# Changing an antibody Fv against 5-hydroxyisourate hydrolase

The target is 5-hydroxyisourate hydrolase from the Burkholderia cepacia complex.

Target sequence: MTGISTHLLDVTSGKPIVGVRIELFDLDARPPVLVARAASNADGRNDAPMMSGDLARSGTFELRFHLGAYFTAPDALLDVVAVRFTVTDPAQHYHVPLLCTPWYASVYRGS

Starting binder, with VH and VL each numbered sequentially: VH: QVQLQESGPGLVKPSETLSLTCTVSGFSLSSYFSHWVRQAPGKGLEWLGVIYGEVVPEYNTPFTSRLTISVDTSKNQFSLKLSSVTAADTAVYYCAREEGVFLFHWGQGTLVTVSS VL: EIVLTQSPDFQSVTPKEKVTITCRASQSVGYQLHWYQQKPDQSPKLLIKHASTLVSGIPSRFSGSGSGTDFTLTINSLEAEDAATYYCQQNYSDPWTFGQGTKLEIK

Backbone model:
């Protein structure tokens, strides 16, 4: 399985984050270009992998998570969280989960 | 194969609500961004808005007070409602689905005339 | 919003000749400028994505160039079936916008 996936989790509640817009940019293009987008589903995931199959390639990419539309509290800190990462082997699947609250975000490569 | 088909009344009276439905097949509305675009007779294309599953839709600025886009996943349909229409809203209305962030898949379009 | 201005609005052209259509953005859109063809009574059809990438199945006589604010669609040997209206479109920022269109007719 190729492509890029994510999983958004609200650390405070332990529940998935639903309905967050996710954009994928190719940063090897100058200026960067939008190459895929999704929104988190009921499980906090994108349904279809981004940049999968014949579209899979190595390079520098950036995921942008539009948390501001989800965390609408007046004192929320985070609006857009951007995660730059490298795909070195496009035959692999890259899972990039996001753990967040309105004031904190953490990202890692999952399995 | 991906297919989209617009349906709804072809004639709407001024001040009433224009209501259209796009019926889709070959994909899940919960997995793709789906758009409404219109084209007044003899004029260019005008983007109206987009929806993804049951996420809050995004609308073109002039339409934010009049336009509602919604999804019924059980019927494989998404809908457009445009309130308080005038003759300026007479157009061919298209539904479209994104492919790799591009409007690649289009319906055939349906003409809606706003007239007394 | 980003306004896309095409030139010319209309052009009558002879088959086999080269045609150039321009699109100017009111602010930079990087490479996020795409070209569509619309024949009479048909839906728009994507021709070129990201300024210069030809969509699979589109004839090689079509090409695109540019970045930032100035973009060009070129048809290098016009065919009769190329009579249509051509639109540029940006997805750099919401709302997505189209140019006003360029209508090509065959002499």
């Amino acid at each position: 399985m190729t492509g890029i996936s994510t999983h958004l989790l609200d650390v405070t509640s332990g529940k998935p984050i639903v309905g967050v817009r996710i954009e994928l940019f190719d940063l090897d293009a100058r200026p960067p270009v939008l190459v895929a987008r999704a929104a988190s589903n009921a499980d906090g995931r994108n349904d279809a992998p981004m940049m999968s199959g014949d579209l899979a390639r190595s390079g520098t990419f950036e995921l942008r998570f539009h948390l501001g539309a989800y965390f609408t509290a007046p004192d929320a800190l985070l609006d857009v969280v951007a995660v730059r990462f490298t795909v070195t082997d496009p035959a692999q699947h890259y899972h990039v989960p996001l753990l967040c609250t309105p004031w904190y975000a953490s990202v890692y490569r999952g399995s | 194969q991906v297919q989209l088909q617009e349906s709804g009344p072809g004639l709407v009276k001024p001040s009433e609500t224009l209501s259209l439905t796009c019926t889709v097949s070959g994909f899940s509305l919960s997995s793709y961004f789906s758009h409404w675009v219109r084209q007044a007779p003899g004029k260019g294309l005008e983007w109206l808005g987009v929806i993804y599953g049951e996420v809050v839709p995004e609308y073109n600025t002039p339409f934010t007070s009049r336009l509602t886009i919604s999804v019924d996943t059980s019927k494989n349909q998404f809908s457009l409602k445009l309130s308080s229409v005038t003759a300026a809203d007479t157009a061919v209305y298209y539904c479209a689905r994104e492919e790799g962030v591009f409007l690649f898949h289009w319906g055939q379009g349906t003409l809606v005339t706003v007239s007394s | 919003e980003i306004v896309l201005t095409q030139s010319p609005d209309f052009q009558s052209v002879t088959p086999k000749e080269k045609v150039t259509i321009t699109c100017r953005a009111s602010q930079s859109v990087g490479y996020q400028l795409h070209w569509y063809q619309q024949k009479p009574d048909q839906s728009p059809k994507l021709l070129i994505k990201h300024a210069s990438t030809l969509v699979s199945g589109i004839p090689s006589r079509f090409s695109g160039s540019g970045s930032g604010t100035d973009f060009t669609l070129t048809i290098n040997s016009l065919e009769a079936e190329d009579a249509a209206t051509y639109y540029c479109q940006q997805n750099y920022s919401d709302p997505w916008t189209f140019g006003q269109g360029t209508k090509l007719e065959i002499k």

All structures and effects on binding described here are computed, not measured.

## Mutant 1

Problem: Does VH Y52R+G100P leave predicted binding intact?

Solution: No, it impairs it severely. In the parent, the starting design, VH Tyr52 rests against target Ala38 and Ala39 and hydrogen-bonds to the latter's backbone, while VH Gly100 grazes target Val35. The mutant cannot be placed reliably on the target, and neither change can be blamed alone.

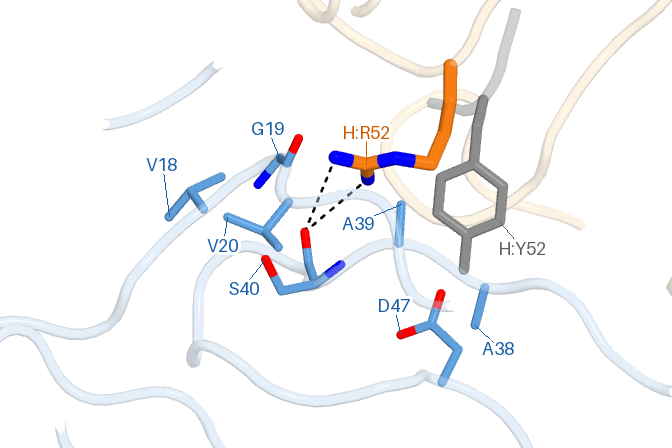
VH Y52R, with the old side chain gray, the new one orange and target residues including Ala38, Ala39 and Asp47 blue. Throughout, dashed lines are the polar contacts of just the one model drawn; the description keeps to bonds found in a majority of the models.

## Mutant 2

Problem: How does predicted binding shift, if at all, with VH V56L?

Solution: It shifts upward, and this mutant becomes the parent. Neither valine nor leucine makes steady target contact from this CDR-H2 position, so the contacts do not explain the gain.

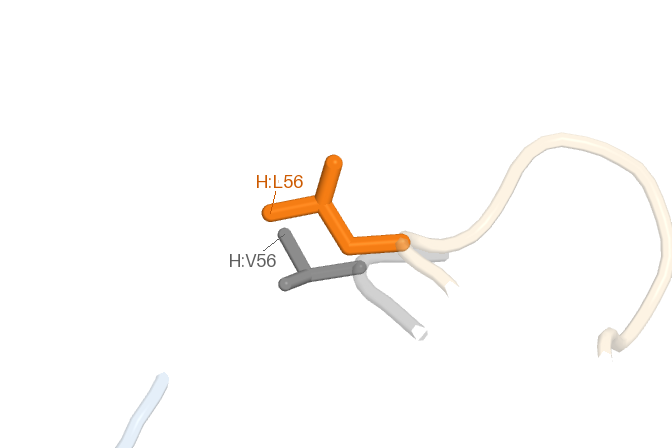
VH V56L, with no target residue near enough to draw.

## Mutant 3

Problem: VH S31R+F33Y and the parent are predicted to bind about equally. True or false?

Solution: False; the mutant fares far worse. VH Ser31 hydrogen-bonds to target Asp47 in the parent, and VH Phe33 lies against target Arg37 and Ala38. Either larger replacement might crowd the interface, but no dependable complex emerges to show it.

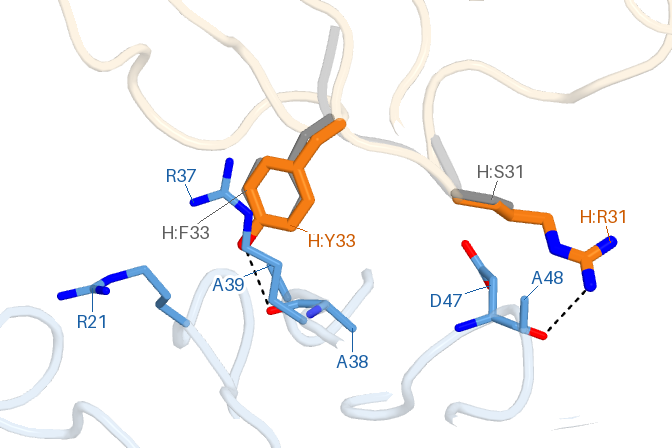
VH S31R+F33Y near target Arg21, Arg37, Ala38 and Asp47.

## Mutant 4

Problem: Would VH S31N make a stronger or a weaker candidate for binding?

Solution: Weaker, by prediction. VH Asn31 still touches target Asp47 but lacks serine's hydrogen bond to it. The short hydroxyl side chain probably fits here better than the longer amide.

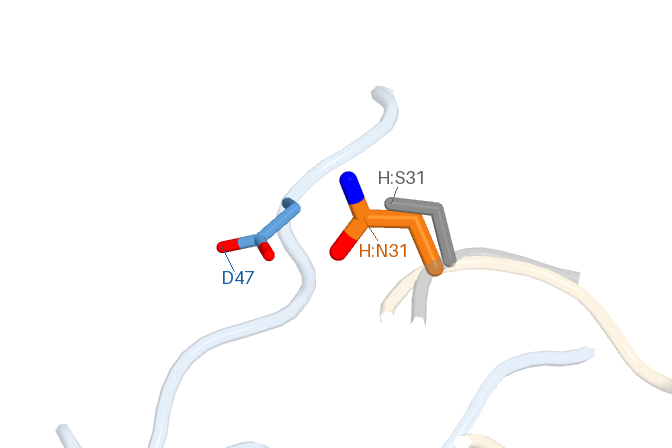
VH S31N beside target Asp47.

## Mutant 5

Problem: Is VL N91L a neutral change for predicted binding?

Solution: No, it is highly detrimental. VL Asn91, in CDR-L3, only brushes target Leu34, yet leucine leaves the binder without a convincing placement. So slight a contact does not explain the loss; perhaps the polar amide supports the neighboring loops.

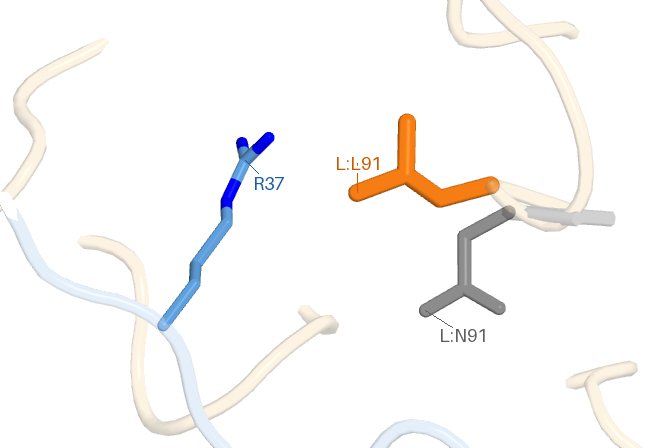
VL N91L beside target Arg37.

## Mutant 6

Problem: Does VH Y52M leave modelled binding intact?

Solution: No, it impairs it. Methionine still covers target Ala38 and Ala39, and VH Glu98 gains packing against target Arg37, but the ring and its hydrogen bond to the target backbone are gone. A flat ring may suit these small alanines better than a flexible chain.

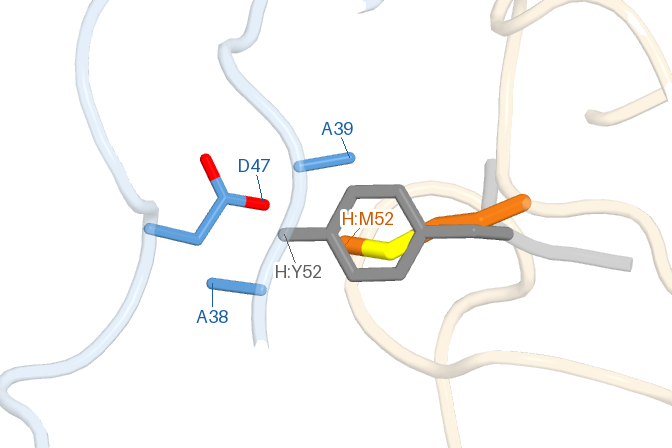
VH Y52M with target Ala38, Ala39 and Asp47.

## Mutant 7

Problem: Which way, if any, does predicted binding move with VH V50D + VL Y31F?

Solution: It moves upward, and both changes enter the parent. VH Val50 hardly reached target Arg37, whereas aspartate forms salt bridges with both target Arg21 and Arg37. Nearby, VH Glu58 gains packing against target Arg21, the VH Leu56 backbone hydrogen-bonds to that arginine, and VH Tyr52 bonds to the backbone of target Asp47.

VL Phe31 loses tyrosine's hydrogen bond to the target Arg30 backbone but stays against target Arg30, Pro31 and Val33. The new charge pairing is a plausible source of the gain, though the changes are not separated.

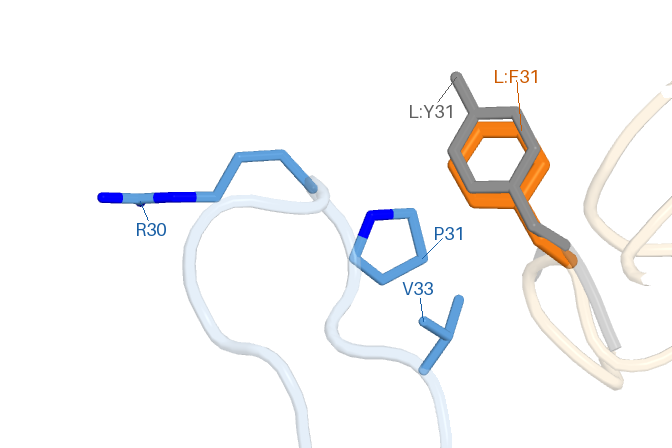
VL Y31F with target Arg30, Pro31 and Val33.

## Mutant 8

Problem: VH Y52F+V101P and the parent have about equal predicted binding. True or false?

Solution: False; the mutant does better and becomes the parent. VH Phe52 keeps its place on target Ala38 and Ala39 while giving up the hydrogen bond to the target Asp47 backbone. VH Pro101, in CDR-H3, retains target Leu34 and Val35 but releases Ala36.

VH Tyr32 now meets target Ala48 and VL His50 meets target Val35, while VH Ser31 loses its hold on target Asp47. The hydrogen bonds to that aspartate thus appear dispensable here. Proline may stiffen the loop usefully, but the credit belongs to the pair.

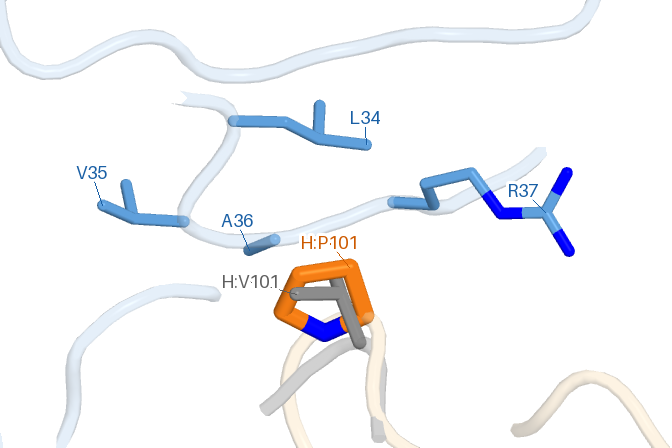
VH V101P along target Leu34 to Arg37.

## Mutant 9

Problem: Would VH P101L be expected to bind more strongly or more weakly?

Solution: Much more weakly. Leucine reaches beyond target Leu34 and Val35 to Ala36 and Arg37, but VH Tyr32, Phe52 and Glu98 lose their packing against target Ala48, Ala38 and Arg37, respectively. Its extra bulk may push the rest of the interface out of place.

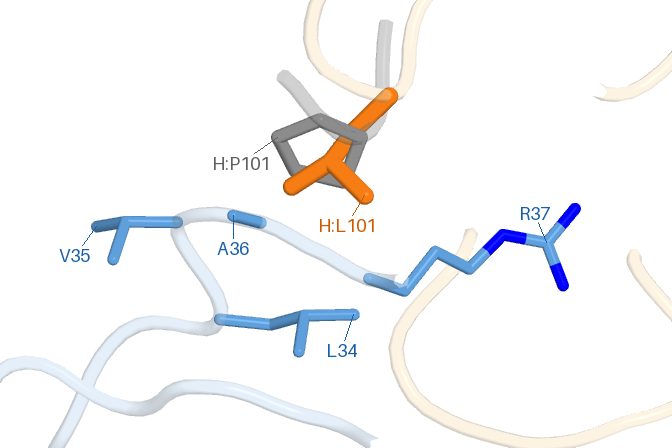
VH P101L along target Leu34 to Arg37.

## Mutant 10

Problem: Is VH F52Y+G100V neutral as far as computed binding goes?

Solution: No, it is very harmful. The VH 52 ring stays on target Ala38 and Ala39, and VH Val100 grazes target Val35 and Leu55 where glycine grazed Val35 and Ala36. VH Pro101 gains target Ala36, but packing is lost between VH Glu98 and target Arg37 and between VL His50 and target Val35. Since earlier parents tolerated tyrosine, losing the small, flexible glycine is the likelier cause, though unproven.

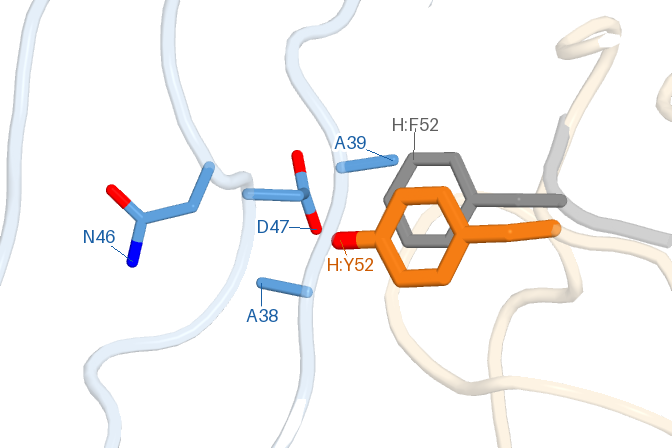
VH F52Y with target Ala38, Ala39, Asn46 and Asp47.

## Mutant 11

Problem: Does VH S31N+E58W preserve predicted binding?

Solution: No, it weakens it. VH Glu58 formed a salt bridge with target Arg21, which the uncharged tryptophan scarcely contacts. VH Asn31 settles against target Ala48 as VH Tyr32 leaves it, and VH Glu98 and VL Gln32 also lose packing. S31N was unfavorable alone in an earlier parent, so both changes may contribute.

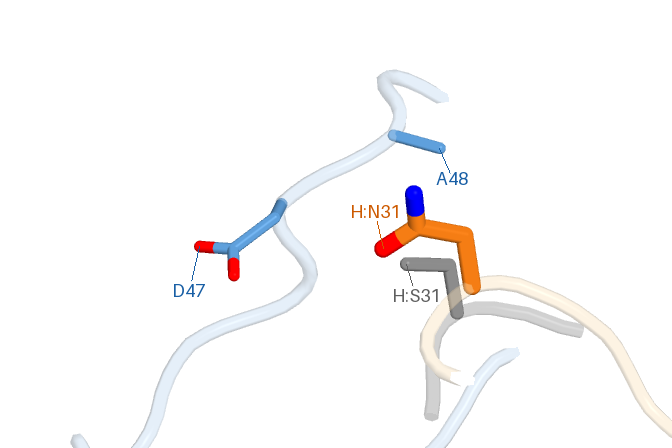
VH S31N beside target Asp47 and Ala48.

## Mutant 12

Problem: How does modelled binding shift, if at all, with VH Y32M+L56W?

Solution: It shifts sharply downward. VH Met32 fails to keep tyrosine's contact with target Ala48. VH Trp56 retains the backbone hydrogen bond to target Arg21 but lies against target Val18 and Gly19 instead of Gly19 and Arg21. VH Glu98 and VL His50 lose packing too. Either change could be responsible.

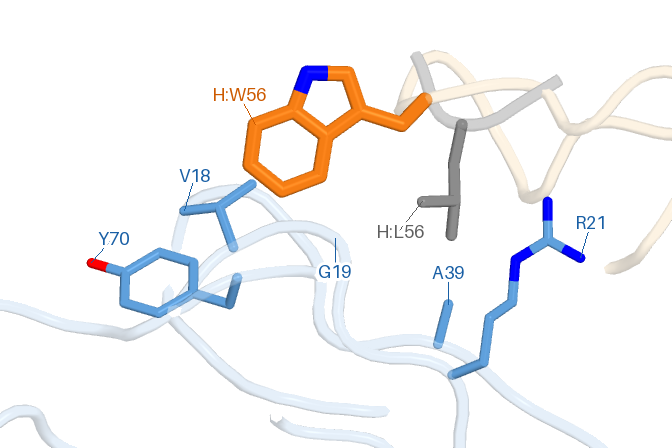
VH L56W near target Val18, Gly19 and Arg21.

## Mutant 13

Problem: VH F52R+G100W is expected to bind about as well as the parent. True or false?

Solution: False; it does far worse, with no trustworthy bound arrangement. Arginine puts a positive charge where a ring covered target Ala38 and Ala39, and tryptophan adds bulk where glycine skimmed target Val35 and Ala36. Both are plausible misfits, but their effects cannot be told apart.

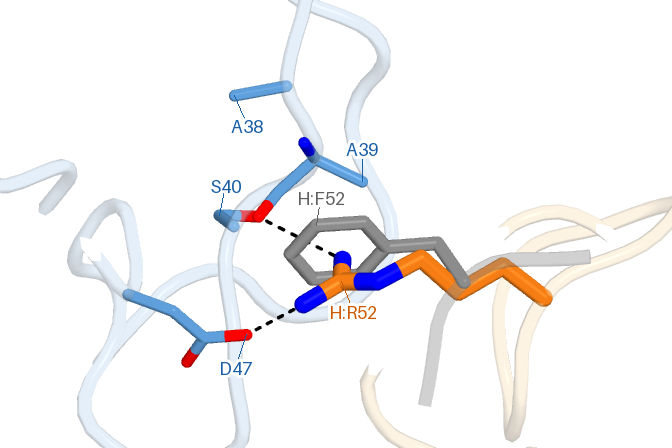
VH F52R with target Ala38, Ala39, Ser40 and Asp47.

## Mutant 14

Problem: Would VH F52A + VL N91M be a stronger or a weaker candidate?

Solution: Far weaker, the prediction suggests. VH Ala52 loses target Ala38 and hardly reaches Ala39, while VL Met91 adds only a glancing contact with target Arg37. The binder shifts: VH Glu54 meets target Val18 and VH Val55 meets target Arg21 and Ala39, but VH Tyr32, VH Glu98 and VL His50 lose packing. This agrees with mutants 5 and 6, where replacing the amide or the ring alone was costly.

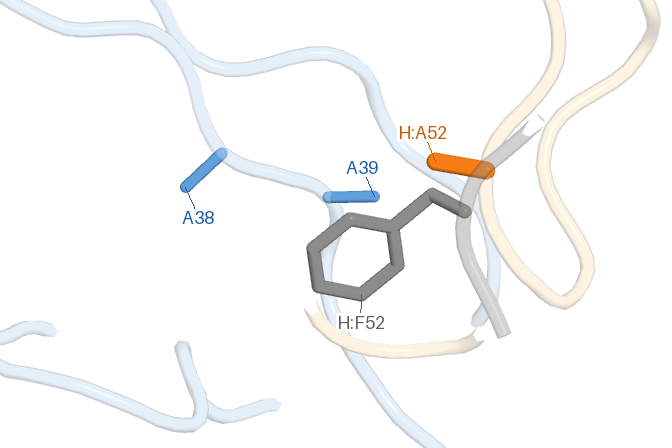
VH F52A beside target Ala38 and Ala39.

## Mutant 15

Problem: Is VL F31L a neutral change for modelled binding?

Solution: Yes, roughly neutral, and the parent keeps phenylalanine. In CDR-L1, leucine gives up target Arg30 but holds Pro31 and Val33, suggesting that covering this hydrophobic pair is enough. VH Glu98 loses its packing against target Arg37 here too, so that loss need not be damaging.

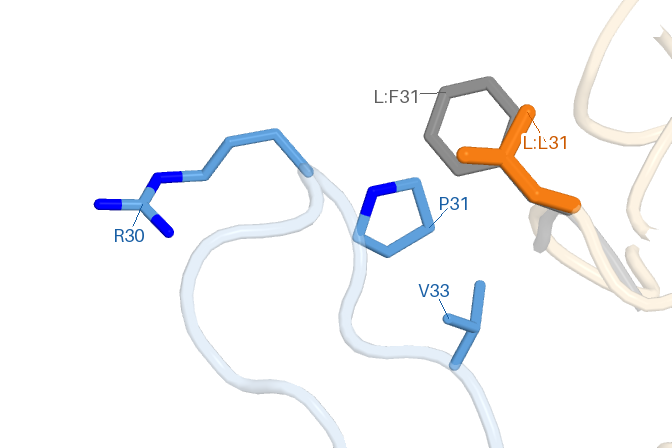
VL F31L with target Arg30, Pro31 and Val33.

## Mutant 16

Problem: Does VH D50W leave predicted binding intact?

Solution: No, it impairs it. Aspartate's salt bridges to target Arg21 and Arg37 give way to faint contacts. VH Phe33 and Glu58 also lose their grip on target Arg21, and a new salt bridge to it from VL Asp94 does not compensate. A compact acid seems to suit this arginine pair better than a bulky ring.

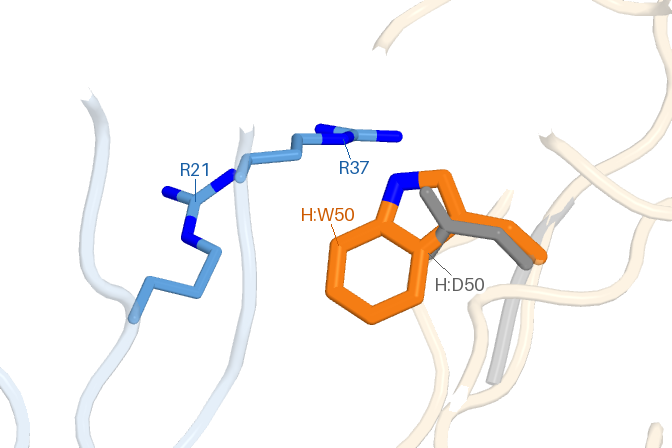
VH D50W with target Arg21 and Arg37.

## Mutant 17

Problem: How does computed binding move, if at all, with VH S31F+P101V?

Solution: It falls steeply. VH Phe31 leans on target Asp47, which serine only brushed, and VH Val101 adds target Ala36 to Leu34 and Val35. However, VH Tyr32 loses target Ala48 and VL His50 loses target Val35, undoing the contacts gained in mutant 8. A hydrophobic ring beside a carboxylate, a looser loop, or both may be at fault.

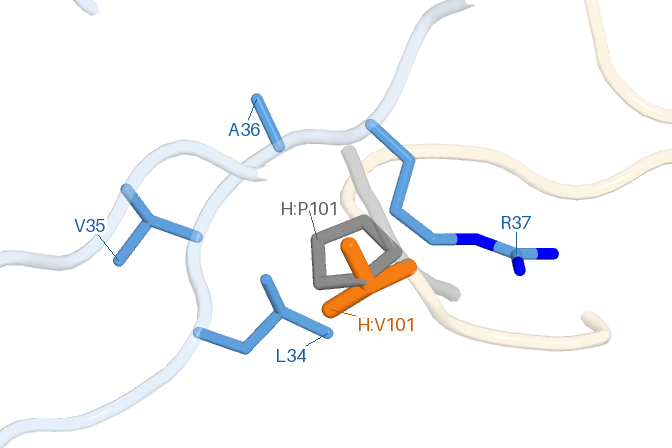
VH P101V along target Leu34 to Arg37.

## What the target wants

The best design is mutant 8, carrying VH V50D+Y52F+V56L+V101P and VL Y31F. It is predicted to bind far better than the start, with a confidently modelled interface.

Its sequence: VH: QVQLQESGPGLVKPSETLSLTCTVSGFSLSSYFSHWVRQAPGKGLEWLGDIFGEVLPEYNTPFTSRLTISVDTSKNQFSLKLSSVTAADTAVYYCAREEGPFLFHWGQGTLVTVSS VL: EIVLTQSPDFQSVTPKEKVTITCRASQSVGFQLHWYQQKPDQSPKLLIKHASTLVSGIPSRFSGSGSGTDFTLTINSLEAEDAATYYCQQNYSDPWTFGQGTKLEIK

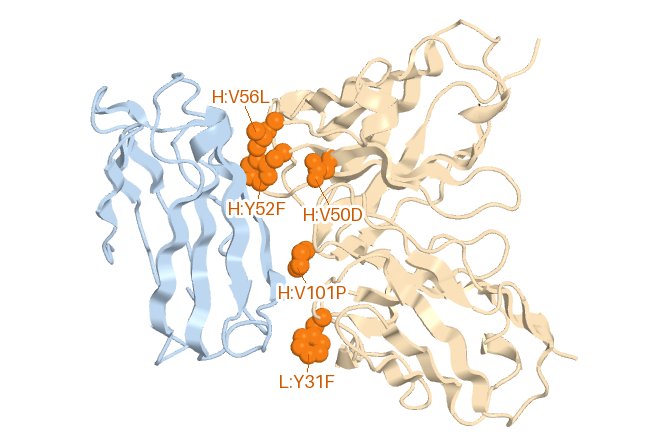
The whole final complex, with the target pale blue, the binder pale orange and side chains that differ from the start as orange spheres.

The predictions favor acids facing target Arg21 and Arg37: VH Asp50 pairs with both, VH Glu58 with the first and VH Glu98 with the second. VH Phe33, VH Leu56 and VL Trp96 pack around these arginines.

They also favor an aromatic ring at VH 52 over target Ala38 and Ala39, and a compact residue at VH 101, proline in the best design, against target Leu34 and Val35. Phenylalanine or leucine serves at VL 31, against target Pro31 and Val33. VH Tyr32 covers target Ala48, while VL Gln32 and His50, never varied, hydrogen-bond to the backbone of target Leu34.

Single changes argue against asparagine at VH 31, tryptophan at VH 50, methionine at VH 52, and leucine at VH 101 or VL 91. Paired changes suggest, less firmly, keeping VH Gly100 and avoiding large residues at VH 31. Throughout, the predictions give little reward to added bulk that gains a local contact while loosening the rest of the interface.